Side-chain swaps in a minibinder against a bacterial transcription regulator

The target was a bacterial transcription regulator protein.

Target sequence: MEATTAQAVELPRRPEHGTPPPESCRLVLEILSRIGDKWTVMVIGTLADGPMRFNAILRAISGISHRMLTLTLRGLEQDGLVKRTAYATIPPKVEYELTELGLSLIEPLRALGDWAVRNRPAIAAARAHFASLTATQ

Starting minibinder sequence: SDDDDEEDLFYVFFAFMYGSRYFAEKIRKGKAPKRHVKIAMDGLTRGVRFAVRKGNRPLLRILLRRARRILAALSVRDRRAFRRLRRRLRRALR

Structure prediction before any mutation:
Amino acid sequence: MEATTAQAVELPRRPEHGTPPPESCRLVLEILSRIGDKWTVMVIGTLADGPMRFNAILRAISGISHRMLTLTLRGLEQDGLVKRTAYATIPPKVEYELTELGLSLIEPLRALGDWAVRNRPAIAAARAHFASLTATQ
Amino acid sequence: SDDDDEEDLFYVFFAFMYGSRYFAEKIRKGKAPKRHVKIAMDGLTRGVRFAVRKGNRPLLRILLRRARRILAALSVRDRRAFRRLRRRLRRALR
């Protein structure tokens, strides 16, 4: 059963009260959770100009561990944002690069980064104020 | 120190986002806001200095390539724009 029209996807046919959220909402929240991770953002930005080997990415991102980079790249590959290419050379070569979908994330992430930079002083002031309130209590 | 390192990492992060081929093309087309160009150049300047300080040659290569790309795009669009920031960035590249 299907949307009765392309624009009527808000409610499934014959919903009842307490209907769980659609699976598409769950997928969107999972995607948002992934791209909110700083290591994911750093890996996407590092790969923005083309393919790189694992160790080159690892060295370029200060503070990331081998395990964290492995998990991050695996999640990005699972979501179709990164493709892994293994070359049968001697020695073997593996490269990672953004897919077209992965590249499409650069502009949204840039917009969020711009917001963060612009609002950094206000957030710092709010944090300092909050710390002073909890210290008096 | 660690506080300086965290702030410099912040600017390196934004150099990754603003120093990309996508942003360079926006500069060439005259579609890049001035504030974003300034953030990109400041982030690239700080990022290059950070990579040199840490001896991080792979990061330095990426940042040098992106810095040169931004400078070239600005020269194509408007040779006189952002002269102070361009000079500061060029000094960091040496």

All structures and outcomes came from computation rather than laboratory measurement.

1. The binder swaps Ile39→Arg in helix 3 and Arg66→Asn in helix 4 left the ranking about level with the start, which remained the running best. Arg66 had hydrogen-bonded to the backbone of target Gly45 and Thr46 and formed a salt bridge with Asp49, which the shorter Asn66 scarcely reached. Arg39 gained a salt bridge to target Asp114 and packed against Val117, although near the like-charged Arg118. Gain and loss may have offset each other.

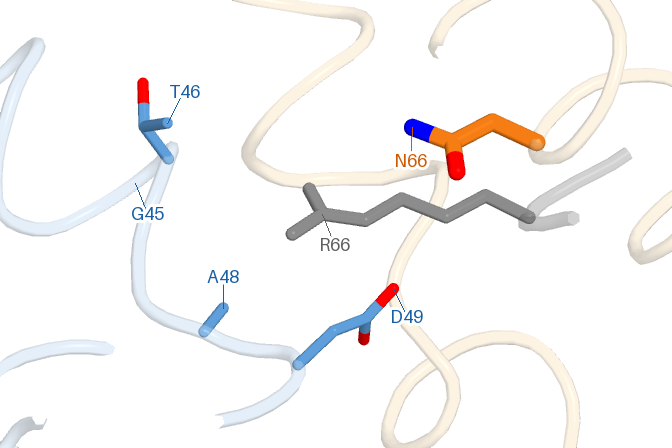
Arg66→Asn beside target Gly45, Thr46 and Asp49, with the old side chain gray, the new one orange and target residues blue. In every panel, a dashed line is a polar contact in that particular model; a bond that most other predictions lack is treated as absent in the text.

2. Phe16→Leu, in helix 1, was predicted to be tolerated, with no clear gain, and was not kept. The ring had rested on target Met42, Gly45 and Thr46. Leucine still covered Met42 and Gly45, suggesting that a smaller hydrophobic side chain sufficed.

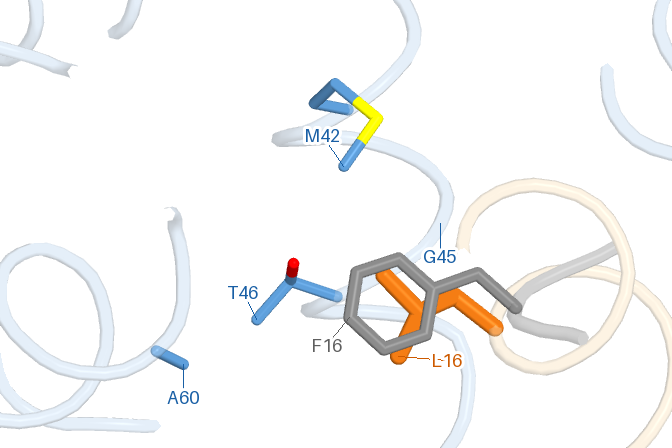
Phe16→Leu with target Met42, Gly45, Thr46 and Ala60.

3. With Arg65→His and Arg66→Ile in helix 4, the design ranked worse and was set aside. Arg65 had only grazed target Asp49, whereas Arg66 had engaged both that carboxylate and the nearby backbone. Isoleucine can make neither polar interaction, a plausible cost, but the variant could not be placed reliably on the target and neither swap was tested alone.

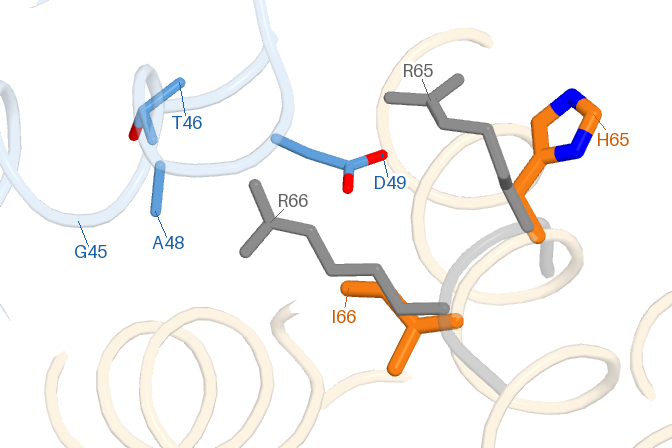
Arg65→His and Arg66→Ile near target Gly45, Thr46 and Asp49.

4. Pairing Phe14→Ile in helix 1 with Arg66→Lys made little difference to predicted affinity, and the running best stood. Ile14 only brushed target Gly113 and Val117, where the ring had packed. Lys66 kept the salt bridge to target Asp49 without the backbone hydrogen bonds, so those bonds appeared dispensable here.

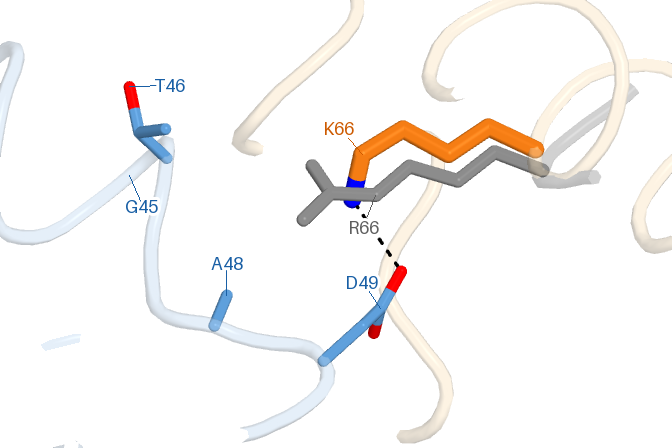
Arg66→Lys with target Gly45, Thr46 and Asp49.

5. Phe10→Tyr, in helix 1, ranked about the same and was not carried forward. Phe10 had no persistent partner, and tyrosine made only glancing contact with target Ala116. Elsewhere, target Arg110 gained packing from binder Tyr22 and Phe23 but lost a hydrogen bond from binder His36.

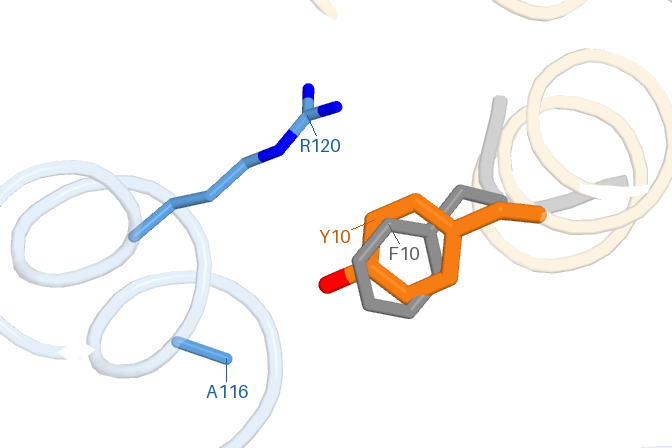
Phe10→Tyr beside target Ala116 and Arg120.

6. Predicted binding was essentially unchanged by Phe14→Ala, so the start remained the running best. Alanine gave up the packing against target Gly113 and Val117. Binder Phe10 now lay against Val117, which may have compensated for the missing ring.

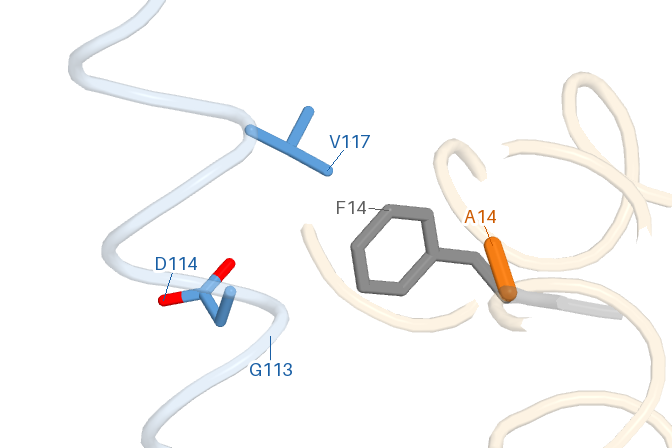
Phe14→Ala with target Gly113, Asp114 and Val117.

7. Together, Phe50→Gln in helix 3 and Asn56→Leu in the following loop were predicted to be damaging and were dropped. Phe50 had packed against target Ser62, and Asn56 had hydrogen-bonded to the backbone of target Arg59. Removing either the ring or the amide could have mattered, but the modelled complex was too uncertain to tell.

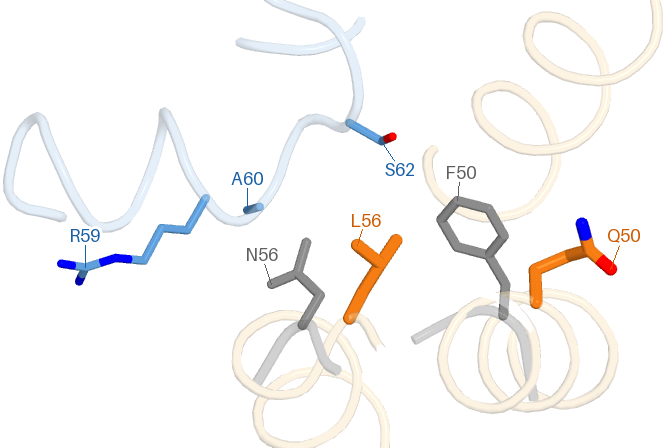
Phe50→Gln and Asn56→Leu near target Arg59, Ala60 and Ser62.

8. Tyr22→Asp, in helix 2, ranked far better and became the running best. Tyrosine had lain against target Leu103 and Ile106. Aspartate instead formed a salt bridge with target Arg110, which also gained hydrogen bonds from binder Ser20 and the backbone of binder Met17. Farther away, binder Glu6 paired with target Lys38. The polar network around Arg110 probably outweighed both the lost packing and the closeness of Asp22 to the like-charged target Glu107.

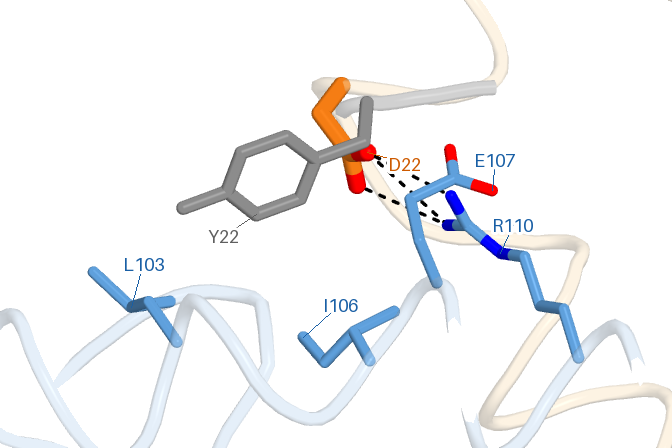
Tyr22→Asp among target Leu103, Ile106, Glu107 and Arg110.

9. Predicted affinity fell with Met17→Phe in helix 1 and Arg35→Glu in helix 3, and neither was kept. Phe17 retained methionine's contacts and added packing on target Val41, Ile106 and Arg110. Glu35, however, lost arginine's salt bridge to target Asp114 and its packing on Arg118. That loss may have dominated, though a poor fit of the larger ring could not be excluded.

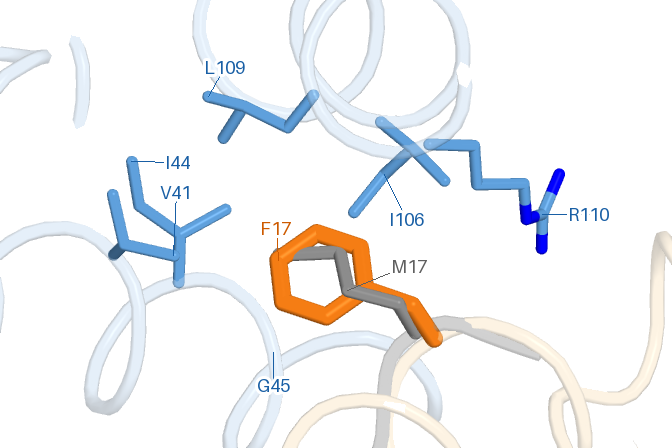
Met17→Phe among target Val41, Ile44, Gly45, Ile106, Leu109 and Arg110.

10. The helix 4 swaps Leu59→His and Arg66→Glu made predicted binding far weaker and were discarded. Leu59 had covered target Ala60, and Arg66 had paired with target Asp49. No dependable binding geometry emerged, but glutamate would be expected to repel Asp49, and the more polar histidine may have suited the alanine methyl group poorly.

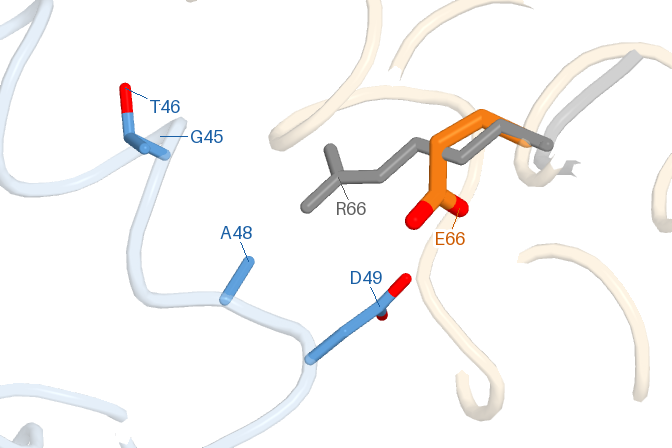
Arg66→Glu, overlaid on the earlier design's pose, with target Gly45, Thr46 and Asp49.

11. Phe50→Asn on its own ranked far worse, so phenylalanine stayed. Its ring had rested on target Ser62, while the new contacts could not be modelled with confidence. As in step 7, a polar amide had replaced a large hydrophobic group. The modest Ser62 contact hardly explained so large an effect, and the ring may also have supported the binder's own fold.

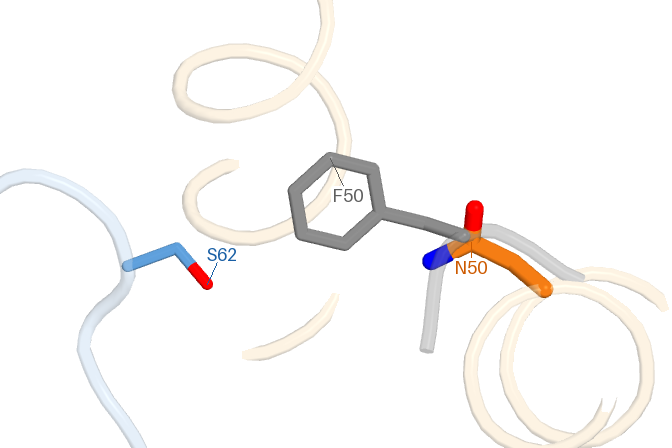
Phe50→Asn beside target Ser62.

12. A variant carrying Phe23→Arg in helix 2 and Arg35→Phe was predicted to bind far worse and went no further. Phe23 had packed against target Arg110, and Arg35 had paired with target Asp114. The variant's placement was uncertain, but arginine at 23 could have repelled Arg110, and phenylalanine at 35 could not supply a salt bridge.

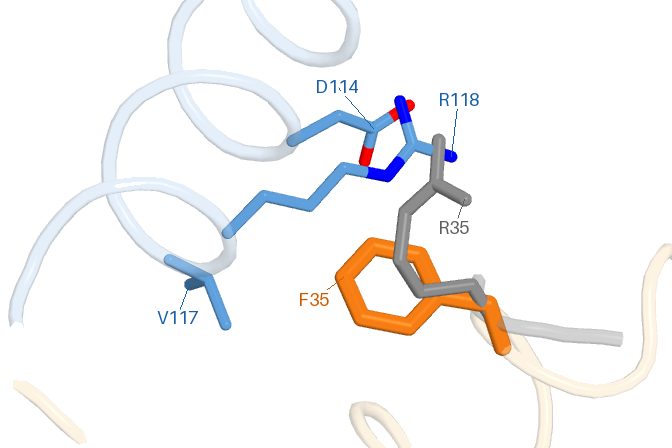
Arg35→Phe with target Asp114, Val117 and Arg118.

13. Val12→Leu in helix 1, combined with Arg35→Ala, ranked worse and was not adopted. Leu12 only skimmed target Met42, where valine had packed, and binder Phe13 lost its contact with that methionine too. Ala35 scarcely reached target Asp114. Every replacement of Arg35 had thus accompanied a decline, which suggested that its salt bridge mattered, although each came with a second swap.

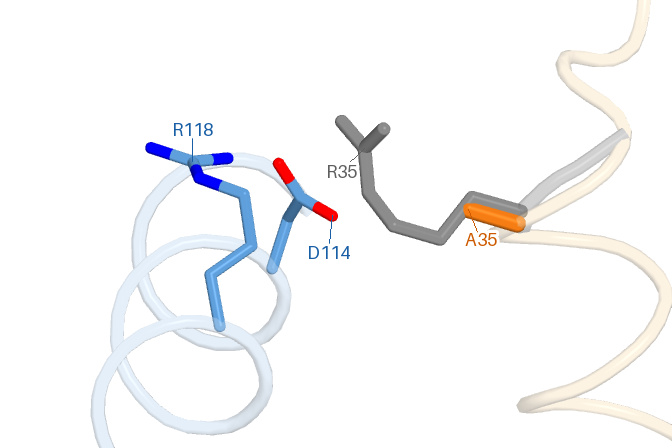
Arg35→Ala near target Asp114 and Arg118.

14. After Tyr18→Asp in helix 1, predicted affinity fell sharply, and tyrosine was retained. Tyr18 had packed against target Arg110 and hydrogen-bonded to its backbone. Asp18 kept some packing and formed a salt bridge with Arg110, but the hydrogen bond disappeared, as did the bridge from binder Asp22. Binder Glu6 and Val12 also lost their contacts with target Lys38 and Met42. The new carboxylate apparently displaced an existing partner of Arg110 while sacrificing what tyrosine had provided.

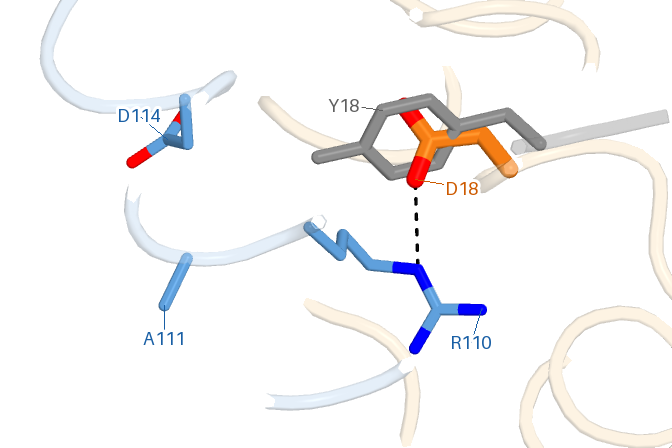
Tyr18→Asp with target Arg110, Ala111 and Asp114.

15. Arg69→Lys, in helix 4, was predicted to be tolerated but did not replace the running best. The salt bridge to target Asp49 vanished, along with a hydrogen bond between binder Tyr11 and target Arg120. The bridge may have counted for little because binder Arg66 already paired with Asp49.

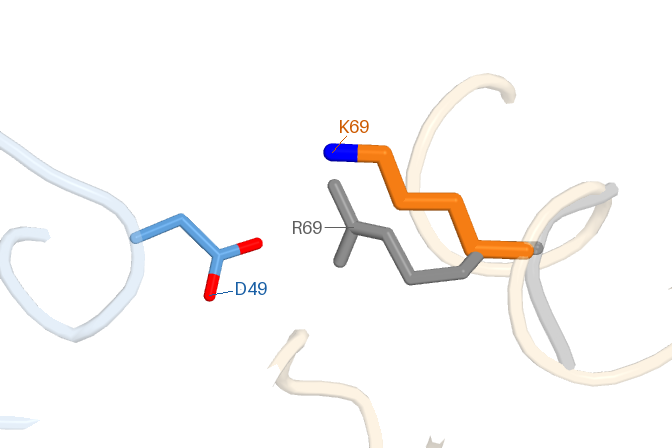
Arg69→Lys beside target Asp49.

16. Phe16→Leu with Pro58→Glu in helix 4 ranked better, and both swaps entered the running best. Leu16 again covered target Met42 and Gly45. Proline had simply packed on target Arg59, whereas Glu58 formed a salt bridge with it and extended the packing to Ala56 and Ala60. Binder Asn56 gained a hydrogen bond to the Ala60 backbone, although binder Glu6 lost its bridge to target Lys38. Since Phe16→Leu alone had been neutral in step 2, albeit in an earlier design, Glu58 was the likelier source of the gain.

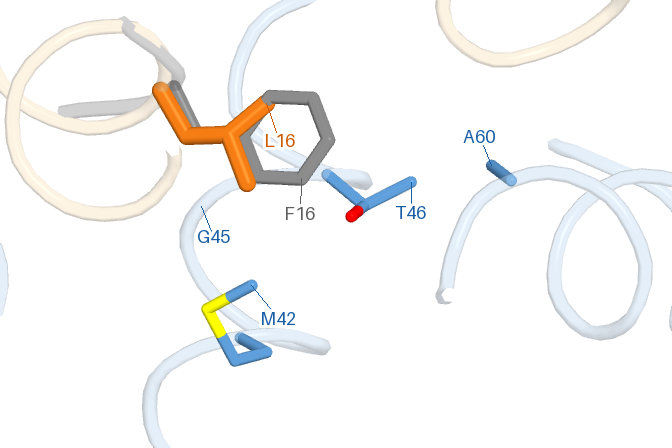
Phe16→Leu near target Met42, Gly45, Thr46 and Ala60.

17. Phe14→Leu and Ser20→Leu, the latter in the loop after helix 1, were together predicted to be advantageous and were carried forward. Leu14 preserved the packing on target Gly113 and Val117. Leu20 traded serine's hydrogen bond to target Arg110 for hydrophobic contact with Ala48 and Ile106. Along helix 1, Phe10 picked up target Ala116, Phe13 reached target Leu109, and Met17 shifted from target Val41, Ile44 and Gly45 to Ile106. Burying more nonpolar surface may have helped, but neither swap was isolated.

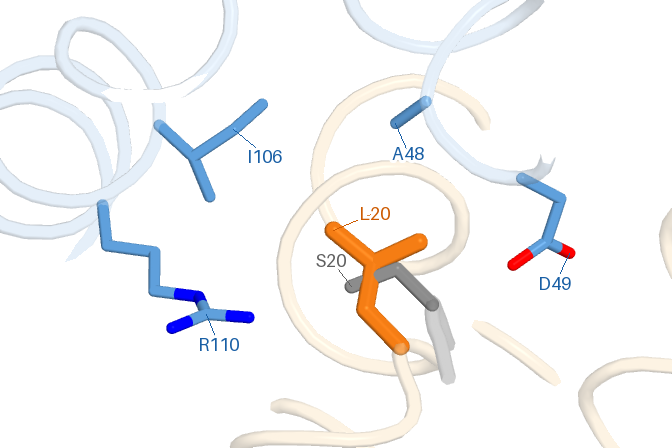
Ser20→Leu among target Ala48, Asp49, Ile106 and Arg110.

18. With Val12→Leu and Leu14→Lys, predicted binding was weaker, and the running best was unchanged. Leu12 still packed on target Met42. Lys14 kept contact with target Val117 but lost Gly113 and brought a positive charge near Arg120. Repulsion was a reasonable explanation, since nonpolar residues of several sizes had been accepted at 14. However, Val12→Leu had also accompanied the decline in step 13 and may have contributed.

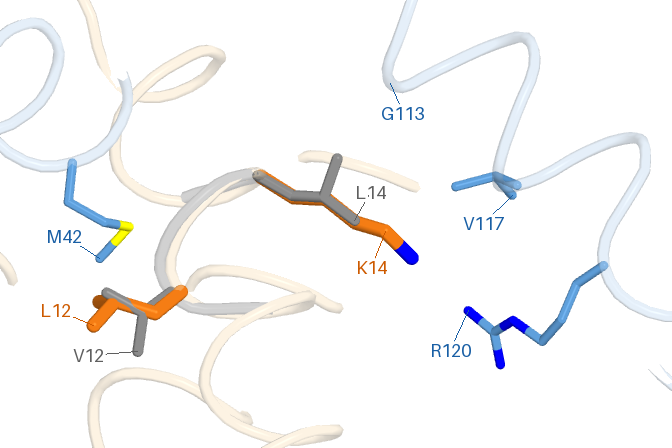
Val12→Leu and Leu14→Lys with target Met42, Gly113, Val117 and Arg120.

The best design overall came from step 17 and carried Phe14→Leu, Phe16→Leu, Ser20→Leu, Tyr22→Asp and Pro58→Glu. It ranked far better than the start, and its interface was predicted with confidence.

Final sequence: SDDDDEEDLFYVFLALMYGLRDFAEKIRKGKAPKRHVKIAMDGLTRGVRFAVRKGNRELLRILLRRARRILAALSVRDRRAFRRLRRRLRRALR

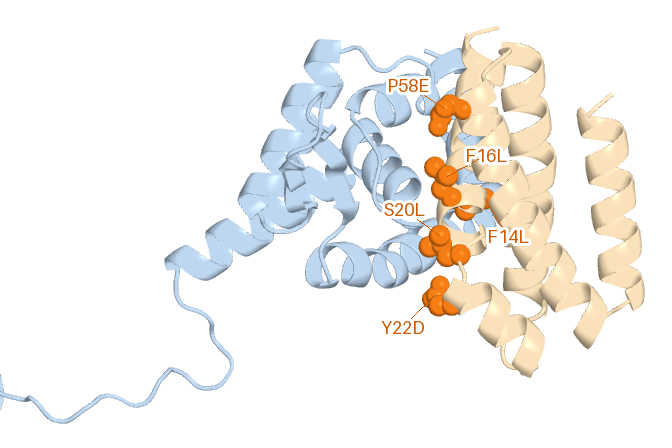
The final complex, with the target pale blue, the binder pale orange and side chains that differ from the start as orange spheres.

For this target, the predictions favored a hydrophobic center bordered by complementary charges. Binder positions 10, 12, 13, 14, 16, 17 and 20 laid nonpolar side chains over the target surface running from Val41 to Ala48 and from Ile106 to Val117, with leucine sufficient at 14 and 16. Around that center, the preferred residues were aspartate at 22 for target Arg110, the clearest single gain, and probably glutamate at 58 for target Arg59 and arginine at 35 for target Asp114. Arginine or lysine at 66 suited target Asp49, while the salt bridge from 69 appeared optional.

The predictions also favored keeping the binder's aromatic Tyr18 and Phe50, where single swaps to small polar residues were very costly. On the less certain evidence of paired swaps, they argued against leucine at 12, isoleucine at 66, and charges facing their own kind: glutamate at 66 near target Asp49, arginine at 23 near target Arg110, and lysine at 14 near target Arg120.